Student: The target is a DUF2288 family protein from Verrucomicrobiaceae: MSGPDDDKLRYQMLGDDGLTEEERLKKYTGPVSYDYLLGPLRNGVLVVVHEALDLAEVGMAFIRDDRKRVQAWLDEELLVKADEETFEKREGPEAYTAVVVSPFVLVR

The starting nanobody, numbered sequentially rather than by an antibody scheme, is: QVQLQESGGGLVQAGDSLRLSCAASGRTSSPGSMGWFRQAPGKEREFVAASNLFNFYADSVKGRFTISRNNAKNTVYLQMNSLKPEDTAVYYCVANDTYLLTADSGPDDAEYWGQGTQVTVSS

A model of the two together, with the target as the first chain:
């Protein structure tokens, strides 16, 4: 019977779920509706990604914990917290592309 | 090894203001998120505010409390205005190396905890 330390070691040896960073980005990227974004918007964790940026590149920076890059984009207002009063509503099930990088949702 | 040192607690009357400070030591860069939890007698620790990519607040303190941060000093501040008796609690400074702390955070999301500072608001 395994002890608690065996469980910890076993998780470390297997990693998170065996996915590369690129595979994780693909898994958590997808088209979404406005209704999908309402929770993140109201919770203040919806981040609008400026059209000049590559959404995948931004998602990778979050996954890699690249704080200098993320902070530079914030300072330049290329990443901006979505404002519930001004966030553009679009119609349709695939109106936006989102990347989930918990606790945040990045959107274009 | 991160150590968090709170200051600024005390006994005040309802309607008063207090400013809490928390300095982080033992690291060369700022944590990704810093903030505050509080625990009233007989209650669970609850989220108060966090300075992250953005600032987050518990609904019970929005408009009354303001979190701010000086990354050069690795210090977070909590300005508490219009204090109420229900704000009485031990206030804990918290931090996480990543951007994890938001208004949905529970105590398990905080990697580092201060020892706490008592805030008592009398009516």
């Amino acid at each position: 019977m395994s002890g608690p330390d065996d469980d910890k070691l076993r998780y470390q040896m297997l990693g998170d779920d065996g996915l590369t960073e690129e595979e994780r980005l693909k898994k958590y990227t997808g088209p979404v509706s406005y209704d999908y974004l309402l929770g993140p918007l109201r919770n203040g964790v919806l981040v609008v990604v400026h059209e000049a940026l590559d959404l995948a590149e931004v998602g990778m920076a979050f996954i890699r914990d690249d704080r200098k890059r993320v902070q530079a984009w914030l300072d330049e207002e290329l990443l901006v917290k979505a404002d519930e009063e001004t966030f553009e509503k679009r119609e349709g099930p695939e109106a936006y592309t989102a990347v989930v990088v918990s606790p945040f949702v990045l959107v274009r | 090894q991160v150590q968090l040192q709170e200051s600024g607690g005390g006994l005040v009357q309802a309607g008063d203001s207090l400013r809490l400070s928390c300095a982080a030591s033992g690291r060369t860069s700022s944590p990704g998120s810093m903030g505050w939890f509080r625990q009233a007698p007989g209650k669970e620790r609850e989220f108060v505010a966090a300075s992250n990519l953005f600032n987050f607040y518990a609904d019970s303190v929005k408009g009354r409390f303001t979190i701010s941060r000086n990354n050069a000093k690795n210090t977070v501040y909590l300005q508490m205005n219009s204090l109420k008796p229900e704000d009485t609690a031990v206030y804990y400074c918290v931090a996480n190396d990543t951007y994890l702390l938001t208004a949905d955070s529970g105590p398990d999301d905080a990697e580092y905890w201060g020892q706490g500072t008592q805030v008592t608001v009398s009516s």

Tutor: Every structure and change in binding here is computed, reflecting how a prediction rates each variant's interface, and none is measured.

Student: What does Ser30→Gln in the binder's CDR1 do?

Tutor: It outperforms the starting design in silico and becomes the baseline. Ser30 only grazes the target's helical Arg67, whereas Gln30 makes a backbone hydrogen bond with it, which may anchor the loop. Elsewhere, binder Phe54 gains contact with target Val80, and binder Asp104 loses its hydrogen bond to target Asn43.

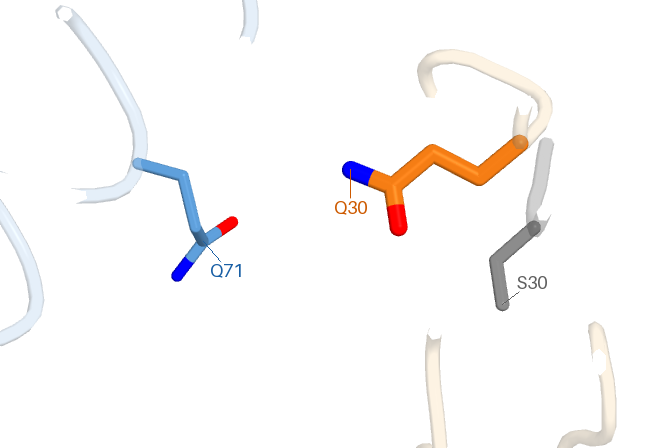
Ser30→Gln beside target Gln71, with the old side chain gray, the new one orange and target residues blue. Throughout, dashed lines are the polar contacts of just the one model drawn; a bond that most other predictions lack is treated as absent in the text.

Student: And Asp97→Ser/Thr98→Tyr in CDR3?

Tutor: The pair badly underperforms the baseline in silico. Asp97 has a backbone hydrogen bond with target Arg67, and Thr98 brushes the same residue. The variant has no reliable placement, and this round cannot separate the two swaps.

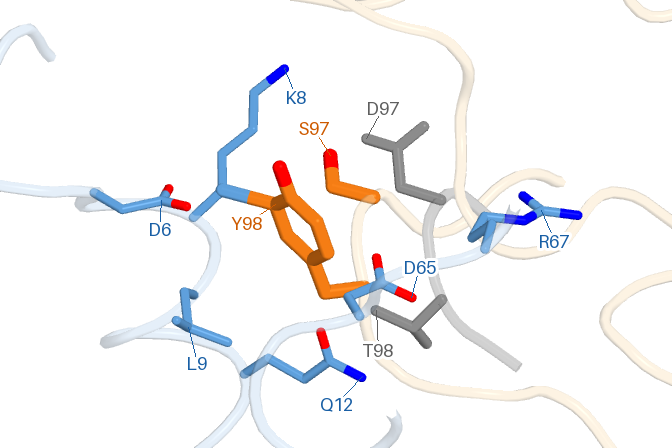
Asp97→Ser/Thr98→Tyr with target Asp6, Lys8, Leu9, Gln12, Asp65 and Arg67.

Student: What about Thr98→Tyr alone?

Tutor: It too underperforms heavily in silico, with no dependable pose. Threonine is small and branched, so a large aromatic ring may crowd the space by target Arg67 or reshape the loop.

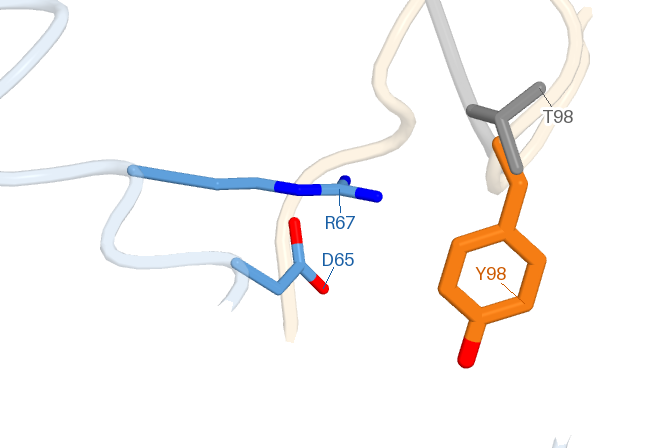
Thr98→Tyr laid onto the baseline pose, with target Asp65 and Arg67.

Student: How does Thr98→Tyr/Tyr99→Met fare?

Tutor: In silico, it falls far below the baseline. Binder Tyr99 normally rests against target Phe62 and Phe104, but this variant finds no convincing position. Tyr98 is damaging by itself, so we learn little about methionine.

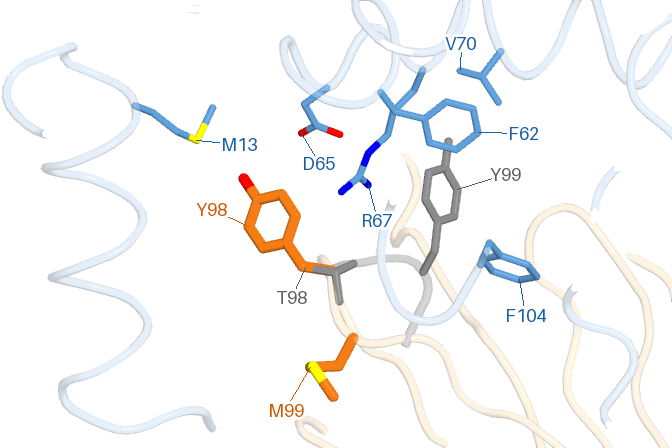
Thr98→Tyr/Tyr99→Met laid onto the baseline pose, with target Met13, Phe62, Asp65, Arg67, Val70 and Phe104.

Student: Then Tyr99→Met by itself?

Tutor: That also underperforms by a wide margin in silico. Met99 only skims target Phe62, Asp65, Pro103 and Phe104, and the binder shifts. Its Leu53 gains target Val70, but its Asn52 and Phe56 lose target Phe104, and Phe54 loses Val80. A flexible chain seems a poor substitute for a flat ring against two phenylalanines.

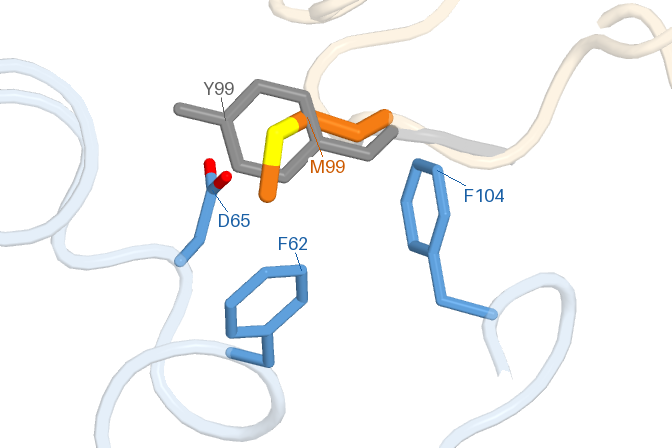
Tyr99→Met with the old binder laid onto the new pose, showing target Phe62, Asp65 and Phe104.

Student: And Asp97→Ser alone?

Tutor: The result is a large drop in silico. Ser97 keeps the backbone hydrogen bond with target Arg67, while binder Asp104 regains target Asn43 and binder Phe54 loses target Val80. These contacts hardly explain the drop. Perhaps aspartate's negative charge complements the arginine, or its side chain steadies CDR3.

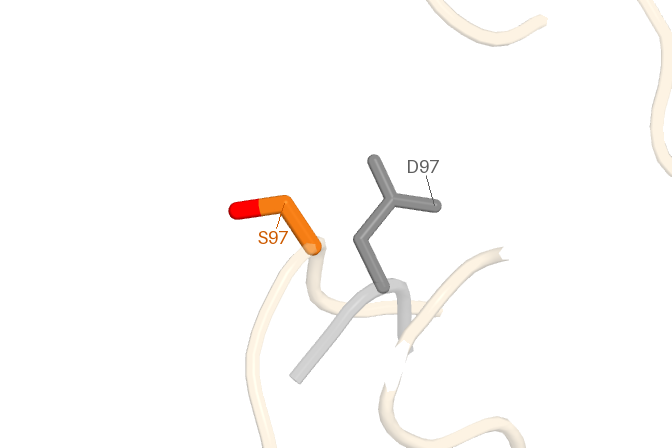
Close-up of Asp97→Ser, with no target residue near enough to draw.

Student: What happens with Thr98→Tyr/Thr102→Val?

Tutor: It greatly underperforms the baseline in silico. Binder Thr102 lies against the target's Pro103 loop, but the variant cannot be placed with confidence. Tyr98 could account for that, leaving valine's effect open.

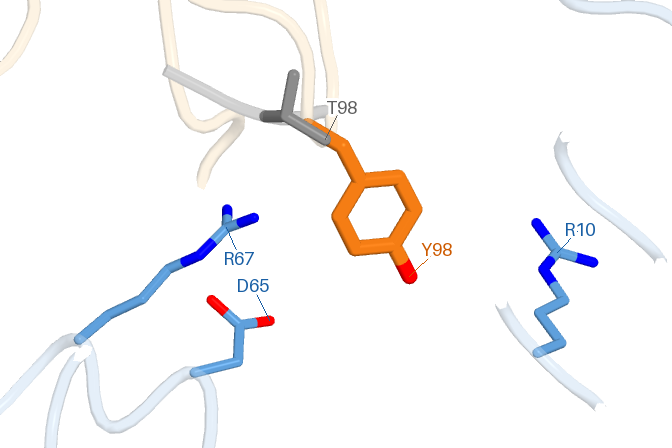
Thr98→Tyr laid onto the baseline pose, with target Arg10, Asp65 and Arg67.

Student: How about Phe54→Gln in CDR2?

Tutor: Here the variant underperforms sharply in silico. Phe54 covers target Val47, Val80, Lys81 and Phe104, a largely nonpolar patch if we include lysine's hydrocarbon stem. Glutamine yields no trustworthy pose, probably because a polar amide cannot replace that broad, greasy contact.

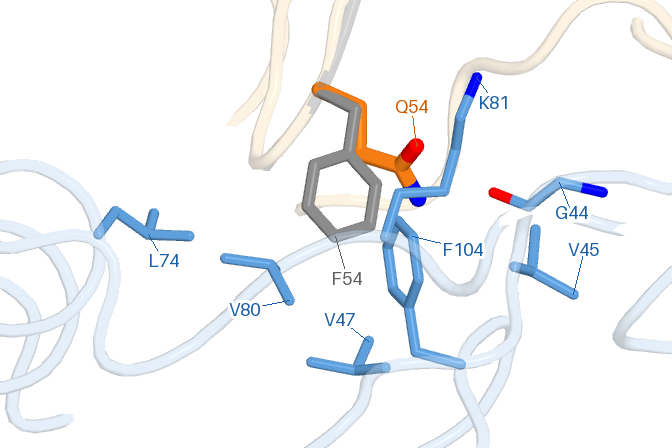
Phe54→Gln laid onto the baseline pose, with target Gly44, Val45, Val47, Leu74, Val80, Lys81 and Phe104.

Student: And its neighbor, Asn55→Thr?

Tutor: It underperforms severely in silico, leaving the pose uncertain. Asn55 has no consistent contact with the target, so contacts offer no explanation. Asparagine tolerates backbone angles that threonine resists, and may shape the turn between binder Phe54 and Phe56.

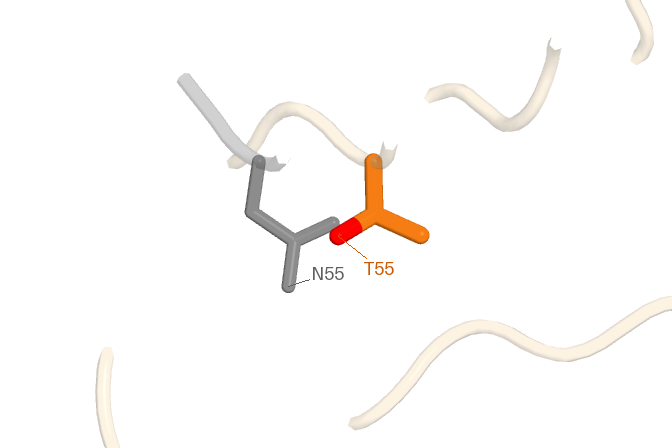
Close-up of Asn55→Thr, with no target residue near enough to draw.

Student: What of Thr98→Tyr/Asp108→Glu?

Tutor: In silico, the combination lands far below the baseline, without a reliable pose. Asp108, in CDR3, makes no lasting target contact. With Tyr98 present, the longer acid cannot be judged.

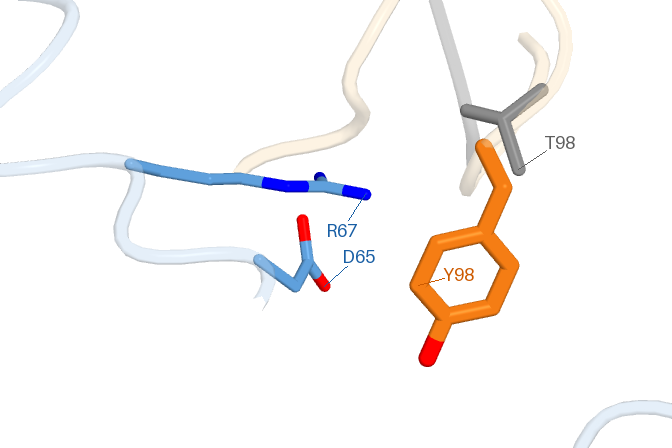
Thr98→Tyr laid onto the baseline pose, with target Asp65 and Arg67.

Student: What does Phe56→Gln do?

Tutor: It underperforms by a long way in silico. This CDR2 ring lies over target Gly44, Val45 and Phe104, and glutamine leaves the binder without a settled position. As at position 54, the surface appears to suit a hydrophobic side chain.

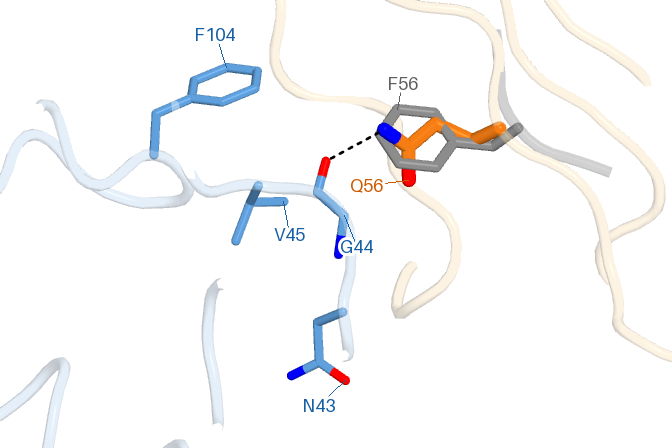
Phe56→Gln with target Asn43, Gly44, Val45 and Phe104.

Student: And Tyr99→Ser/Leu100→Trp?

Tutor: A steep fall in silico, with no credible pose. Serine removes the ring that meets target Phe62 and Phe104, while tryptophan adds bulk where Leu100 only brushes target Pro103. Losing the ring fits the Met99 result, but either swap could contribute.

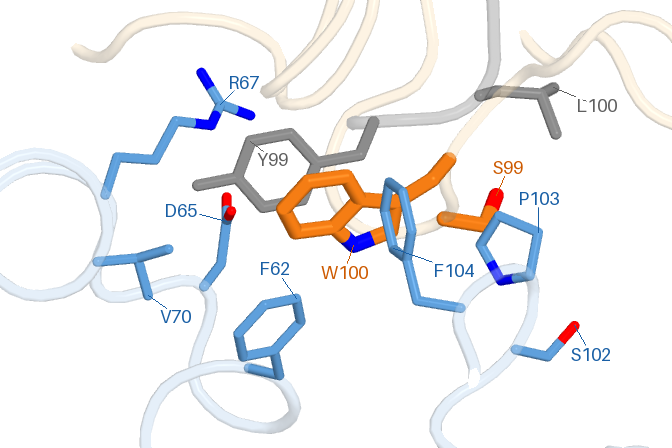
Tyr99→Ser/Leu100→Trp with target Phe62, Asp65, Arg67, Val70, Ser102, Pro103 and Phe104.

Student: How does Thr102→Ser do?

Tutor: It underperforms drastically in silico, and its placement is unresolved. Serine keeps the hydroxyl but lacks threonine's methyl group, suggesting that nonpolar bulk or branching matters against target Pro103.

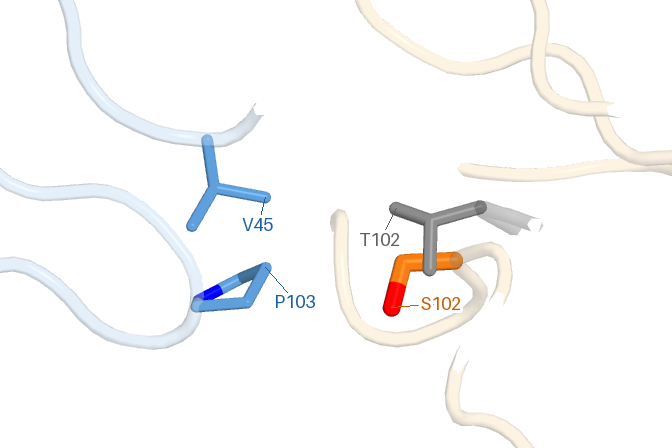
Thr102→Ser with target Val45 and Pro103.

Student: What about Leu100→Ser/Thr102→Val?

Tutor: This pair outperforms the baseline in silico and replaces it, with Gln30 retained. Ser100 gives up leucine's faint touch on target Pro103, while Val102 keeps the packing there. Binder Leu53 gains target Val70, Phe54 trades Val80 for Leu74, Tyr99 trades Phe62 for Pro103, and Phe56 loses Phe104.

Student: Which swap is responsible?

Tutor: Neither is tested alone. Valine keeps threonine's branched shape and is more hydrophobic, which plausibly suits proline, while serine may suit a position facing water.

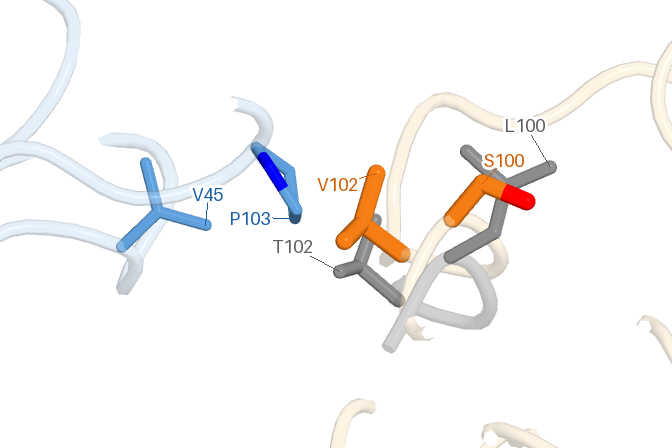
Leu100→Ser/Thr102→Val with target Val45 and Pro103.

Student: And Asn55→Leu/Asp97→Tyr?

Tutor: Against the new baseline, it underperforms heavily in silico. Leu55 only grazes target Lys81, as Asn55 does in this baseline, and Tyr97 loses the backbone hydrogen bond with target Arg67. Both positions have already proved sensitive, so either swap may be at fault.

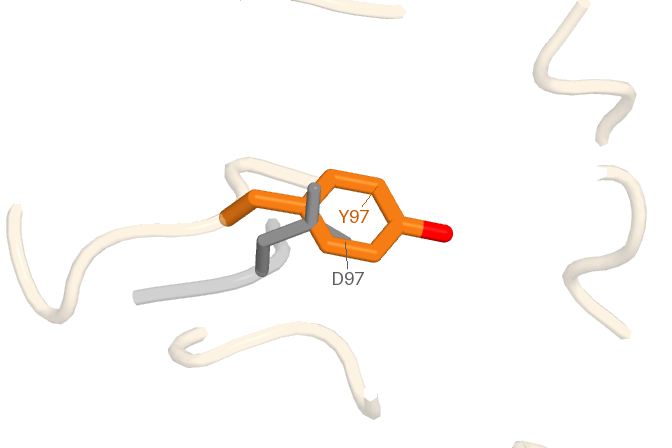
Close-up of Asp97→Tyr, with no target residue near enough to draw.

Student: What does Ser29→Asn in CDR1 do?

Tutor: It roughly ties in silico, so the baseline stays. Neither residue holds a steady target contact, which may explain the tolerance. Binder Tyr99 regains target Phe62, while binder Phe56 loses target Gly44.

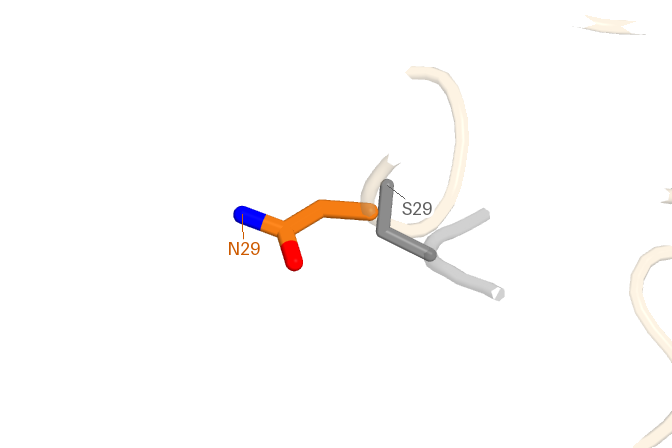
Close-up of Ser29→Asn, with no target residue near enough to draw.

Student: Which design is best overall?

Tutor: The one carrying Ser30→Gln/Leu100→Ser/Thr102→Val. It far outperforms the start in silico, although its predicted interface is only moderately confident: QVQLQESGGGLVQAGDSLRLSCAASGRTSQPGSMGWFRQAPGKEREFVAASNLFNFYADSVKGRFTISRNNAKNTVYLQMNSLKPEDTAVYYCVANDTYSLVADSGPDDAEYWGQGTQVTVSS

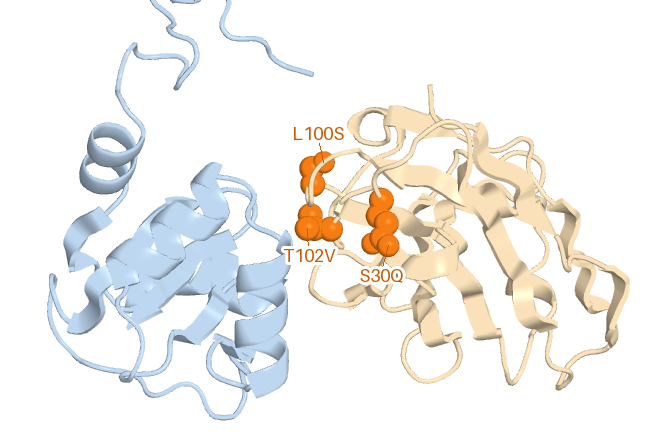
The whole final complex, with the target pale blue, the binder pale orange and side chains that differ from the start as orange spheres.

Student: So what does this target want from a binder?

Tutor: The predictions favor hydrophobic cover around target Phe104, which binder Asn52, Leu53, Phe54 and Tyr99 all contact. Leu53 also reaches target Phe62, Val70 and Leu74, Phe54 meets Val47, Leu74 and Lys81, and Phe56 covers Gly44 and Val45. Aromatic rings are preferred at binder positions 54, 56 and 99, and a branched side chain at 102 against target Pro103, with valine alongside Ser100 doing best.

At target Arg67, they favor binder Gln30 and Asp97, each making a backbone hydrogen bond, with compact Thr98 nearby. They disfavor tyrosine at 98, serine at 97 or 102, methionine at 99 and glutamine in place of either CDR2 phenylalanine. Binder Asn55 also seems worth keeping, even though it scarcely meets the target.